Nanobody substitutions at the interface with a Streptococcus prophage protein

Target, a Streptococcus prophage protein or one domain of it: MITLAKLKEKVNLLEIDVSGLGLMPIYGIKEKSDEAKVVCKKLQRRISEKDWAGCIVLLGELEEFEAYYRNWLIDRGEDNSEVLEAMHGYIVDLEIGIEKRLREGEGKKECQGKRVKLVRLKRHSFRDSLKQKLQNSSRKEGI

Starting binder, a 113-residue nanobody: QVQLQESGGGLVQPGGSLRLSCAASGTIFSINLMGWYRQAPGKERELVASIITSRLLAYAESVEGRFTISRDNVKNTLYLQMNSLKPEDTAMYYCRDGGSDSWGQGTQVTVSS

The site had two parts. Target helices offered a hydrophobic patch around A53 and I56, along with the acidic E63, E66, E95 and E99. A target strand and its flanking residues, R115 to L121, formed backbone hydrogen bonds with binder R55, L57, Y59 and E61, in and just after CDR2. Numbering is sequential along each chain and follows no antibody scheme.

All structures and changes in binding were computed, and none was measured experimentally. Each trial was built on, and compared with, the best design so far, called the template.

1. S54→L/Y59→F was disfavored by the calculation. In the template, binder S54 hydrogen-bonded to target E63 through both side chain and backbone, while Y59 paired with the backbone of target K117 and lay against V119. Each substitution removed a hydroxyl, and the serine's had a modelled partner, making it a plausible loss. The variant could not be placed reliably, so this remained an inference.

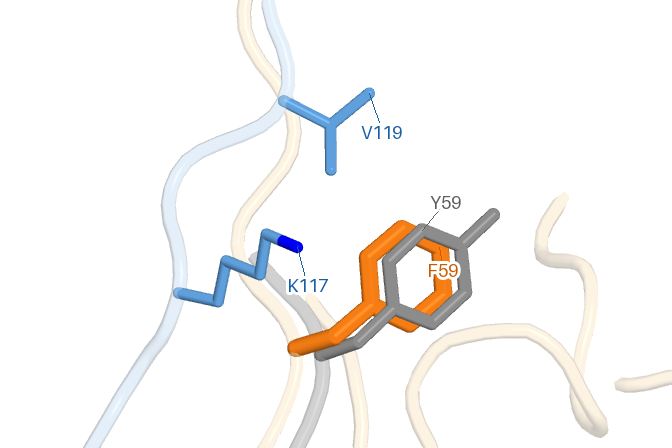
Binder Y59→F beside target K117 and V119, with the old side chain gray, the new one orange and target residues blue. In every panel, a dashed line is a polar contact in that particular model; the text follows the consensus of the predictions, so the two can differ.

2. T53→S/L57→I decreased predicted affinity. Binder T53 had hydrogen-bonded to target E63 and touched E95, and L57 had paired with target V119 while resting on L121. Serine keeps the hydroxyl but lacks a methyl group, and isoleucine moves the branch point toward the backbone. Either could have loosened the packing, though no dependable pose was available to show it.

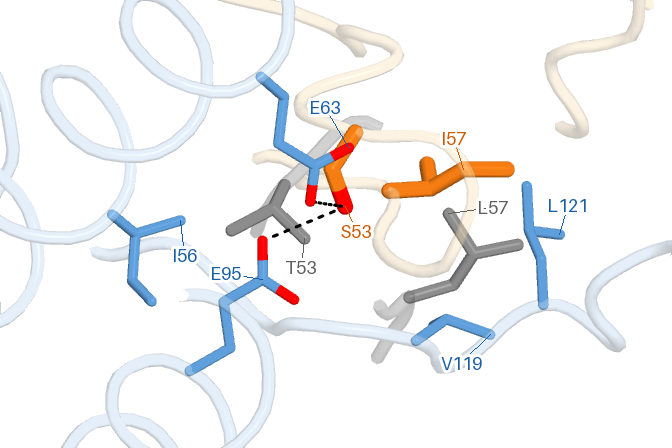
Binder T53→S/L57→I with target I56, E63, E95, V119 and L121.

3. Y59→I/G99→E was disfavored. The first substitution removed the ring that lay against target V119. The second put a carboxylate in CDR3, where binder G99 had only grazed target V57. Added negative charge may suit this acidic site poorly, but the variant's position was uncertain and the two effects could not be separated.

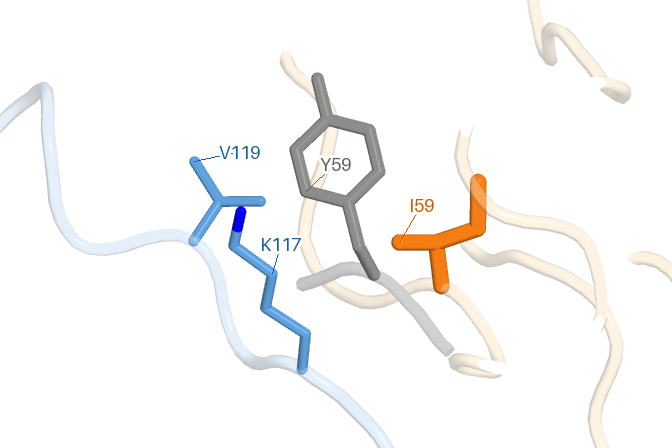
Binder Y59→I next to target K117 and V119.

4. With L33→Y/S50→F, predicted affinity decreased. Binder L33, in CDR1, had sat on target A53 and I56, a good chemical match for leucine, whereas S50 in CDR2 had no consistent partner. Two new aromatic rings may have been hard to accommodate, although the calculation did not settle on a binding mode.

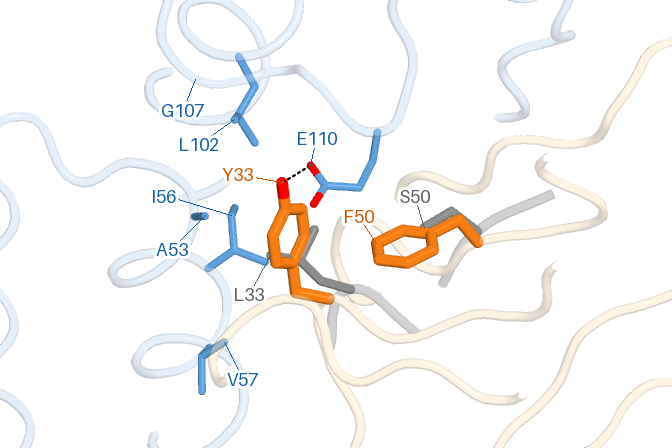
Binder L33→Y/S50→F with target A53, I56, V57, L102 and E110.

5. The calculation disfavored T53→I/G99→F. Isoleucine retained the branching of binder T53 but lacked the hydroxyl that had bonded to target E63. Phenylalanine added bulk where a flexible glycine had skimmed target V57. Without a trustworthy model of the complex, either substitution could have been responsible.

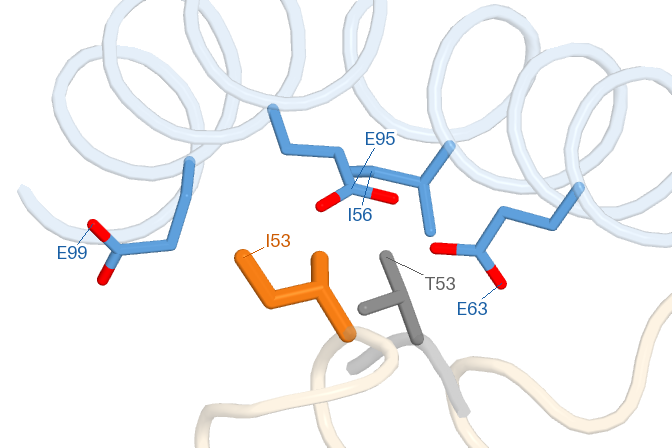
Binder T53→I among target I56, E63, E95 and E99.

6. S54→K/Y59→G lowered predicted affinity, leaving the starting design as the template. Lysine could in principle complement target E63, the partner of binder S54. Glycine, however, removed the side chain on target V119 and may have made the segment paired with K117 too flexible. The new contacts could not be assigned with confidence.

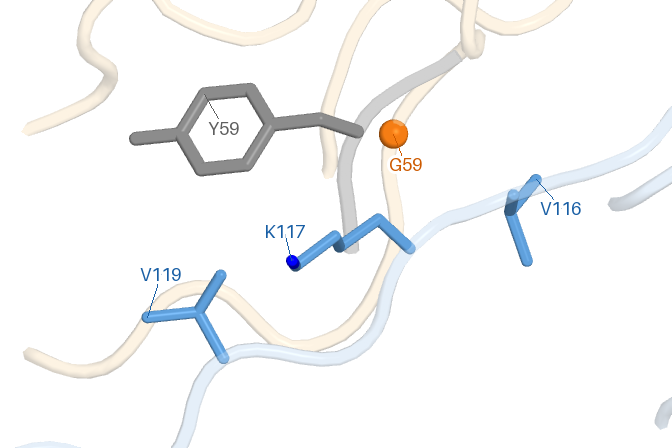
Binder Y59→G, laid onto the template's pose, with target V116, K117 and V119.

7. R55→S/L57→F increased predicted affinity, and the variant became the template. Binder R55 had formed salt bridges with target E63, E66 and E95 and touched H88, but it also lay near the like-charged target R123. Serine gave up those contacts, kept the backbone bond to target L121 and added a hydrogen bond to R120. Binder F57 paired with target V119 and rested on L121 as leucine had, and framework L47 gained contact with target V116. Relief of repulsion or a better fit along the strand may have outweighed the lost salt bridges.

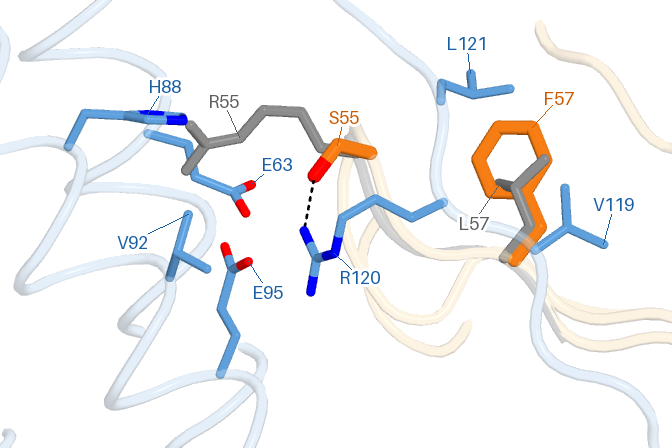
Binder R55→S/L57→F with target E63, H88, E95, V119, R120 and L121.

8. F29→S/I31→F was favored by the calculation and carried forward. Neither CDR1 position made a persistent contact with the target before or after, so the contacts did not explain the gain. An effect on the shape of the loop was possible.

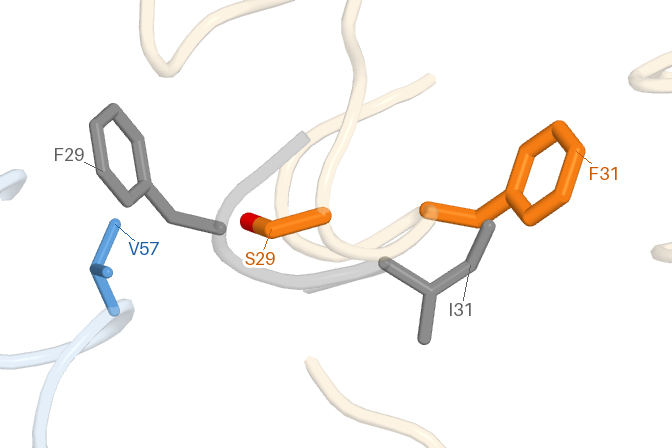
Binder F29→S/I31→F with target V57.

9. L33→F/F57→P sharply decreased predicted affinity. In the template, binder L33 lay on target A53, I56 and L102, and F57 paired with the backbone of target V119. Proline has no amide hydrogen to donate and fits poorly within a strand, so it may have disrupted that pairing. No reliable pose emerged, and the larger ring at position 33 could also have contributed.

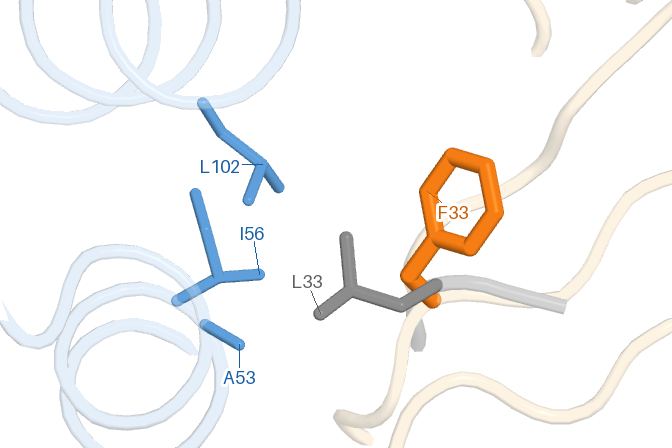
Binder L33→F, superimposed on the template's pose, with target A53, I56 and L102.

10. R96→K/G98→F, both in CDR3, was strongly disfavored. Binder R96 had formed a salt bridge with target E106, and G98 had lightly brushed target A53. Lysine keeps the charge with less reach and fewer hydrogen-bond donors, while phenylalanine needs far more room than glycine. Either might have disturbed the loop's fit, but the variant's placement was too uncertain to tell.

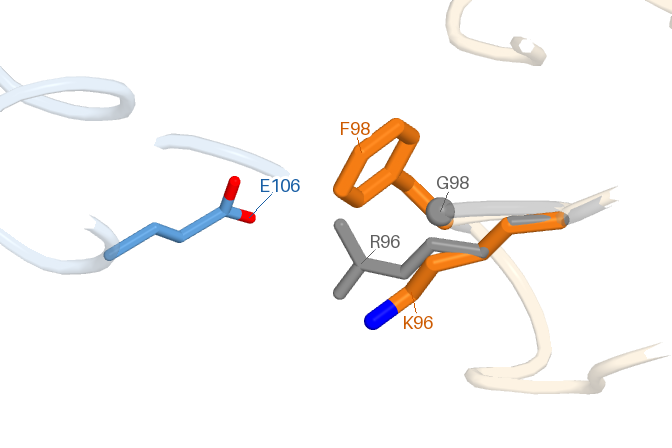
Binder R96→K/G98→F, laid onto the template's pose, with target E106.

11. With S54→R/Y59→L, predicted affinity increased, and both substitutions entered the template. Binder S54 had hydrogen-bonded to target E63, whereas arginine lay along E63, formed a salt bridge with E66 and hydrogen-bonded to H88. Binder L59 kept the backbone bond to target K117 without the tyrosine's packing on V119. The nanobody also shifted, bringing its I52 onto target C111, N73 into a hydrogen bond with target E64 and R96 into a salt bridge with target E110, while L33 left target L102. A long cation suited the acidic helix, although neither substitution was tested alone.

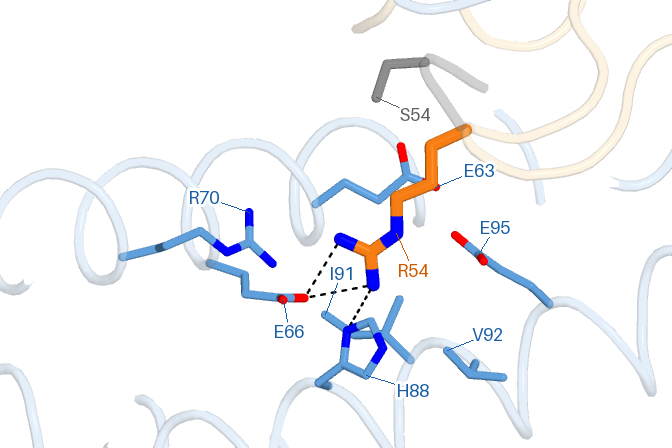
Binder S54→R with target E63, E66, R70, H88 and E95.

12. L33→G/I52→Y caused a large decrease in predicted affinity. Binder L33 had by then covered target A53, I56 and V57, and I52 touched target C111. Glycine left no side chain for the hydrophobic patch, and tyrosine may have been too large for the space by C111. Both explanations were tentative, since the variant had no well-defined pose.

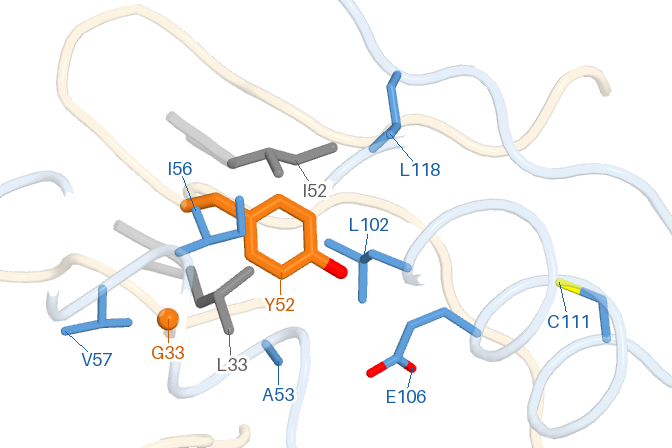
Binder L33→G/I52→Y with target A53, I56, V57, C111 and L118.

13. The calculation strongly disfavored A58→F/G98→R. Binder A58, within the paired strand, had made glancing contact with target C111, V116, K117 and L118, and G98 had just reached target K108. A ring could have crowded the strand, and arginine could have been repelled by the lysine. The modelled complex was too uncertain to confirm either.

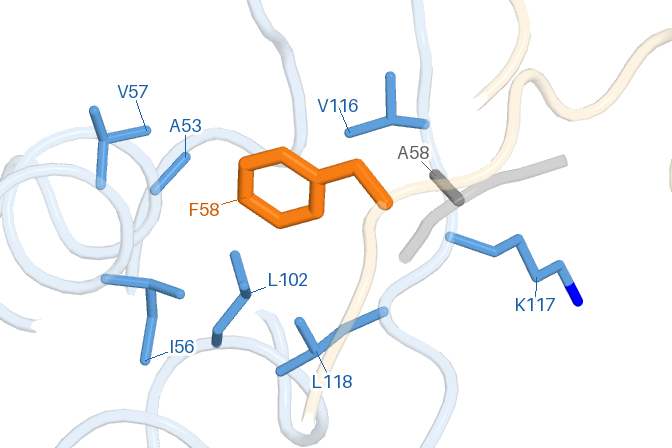
Binder A58→F with target residues including V116, K117 and L118.

14. S29→D/S55→T greatly decreased predicted affinity. Binder S29, which had come to rest on target E61, lost steady contact as aspartate, consistent with repulsion between acids. T55 kept the backbone bond to target L121 and added hydrogen bonds to E63 and R120, and binder E46 reached target K114. However, binder S30 lost its bond to the backbone of target V57, I52 left target C111, and R54 lost its salt bridge with target E66. The new contacts apparently did not make up for these losses.

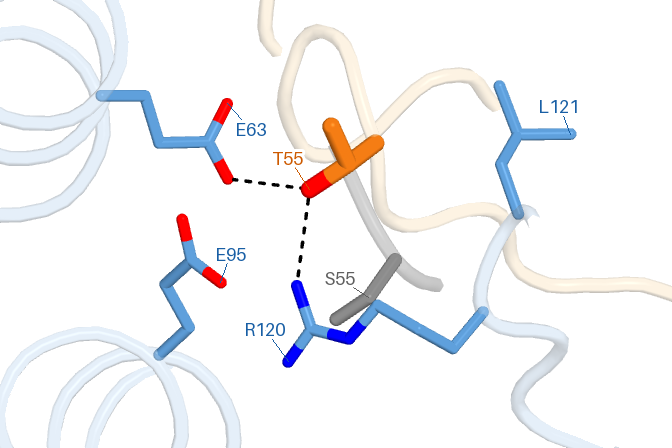
Binder S55→T with target E63, E95, R120 and L121.

15. L33→A/F57→L was strongly disfavored, and its pose was unresolved. Alanine shortened the side chain that had covered target A53, I56 and V57. Leucine restored the starting residue against target L121 and could still, in principle, pair with V119. Reduced hydrophobic contact at either position may have accounted for the decrease.

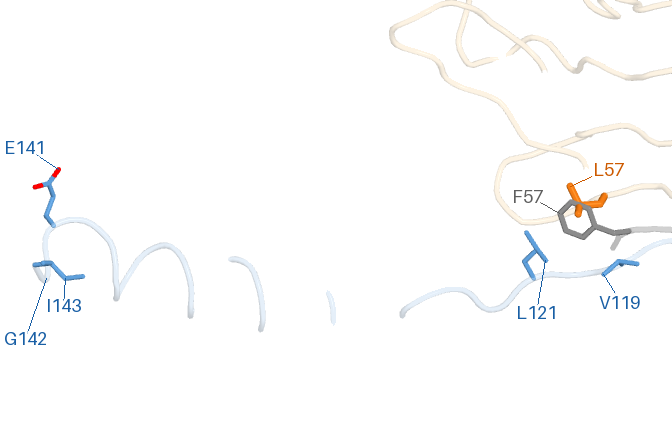
Binder F57→L with target residues including V119 and L121.

The best design came from trial 11 and carried F29→S/I31→F/S54→R/R55→S/L57→F/Y59→L. The calculation strongly favored it over the start, and its predicted interface was moderately confident.

Final sequence: QVQLQESGGGLVQPGGSLRLSCAASGTISSFNLMGWYRQAPGKERELVASIITRSLFALAESVEGRFTISRDNVKNTLYLQMNSLKPEDTAMYYCRDGGSDSWGQGTQVTVSS

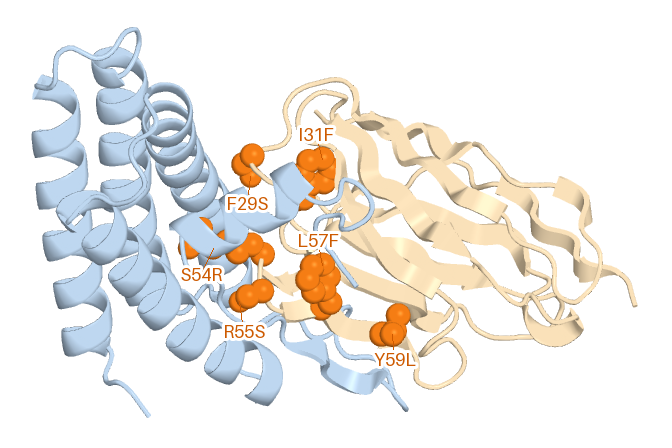
The final complex, with the target pale blue, the binder pale orange and side chains that differ from the start as orange spheres.

The predictions favored a binder whose backbone at positions 55, 57, 59 and 61 paired with target L121, V119, K117 and R115. The best combination had a small serine at 55, an aromatic ring at 57 and leucine at 59. On the helices, it placed the medium-sized hydrophobic L33 over target A53, I56 and V57, with T53 against target I56 and E95, and S30 and N32 bonding to the target backbone. Binder arginines at 54 and 96 met target E66 and E110, and the aliphatic I52 rested on target C111.

The predictions argued against proline or glycine in the paired strand, larger or smaller replacements for binder L33, bulk at 52, 58, 98 or 99, and an acid facing target E61. Even conservative replacements of binder T53, S55 and R96 appeared in disfavored variants, and extra polar contacts did not guarantee higher predicted affinity. Because every trial changed two residues, these preferences were inferred from pairs.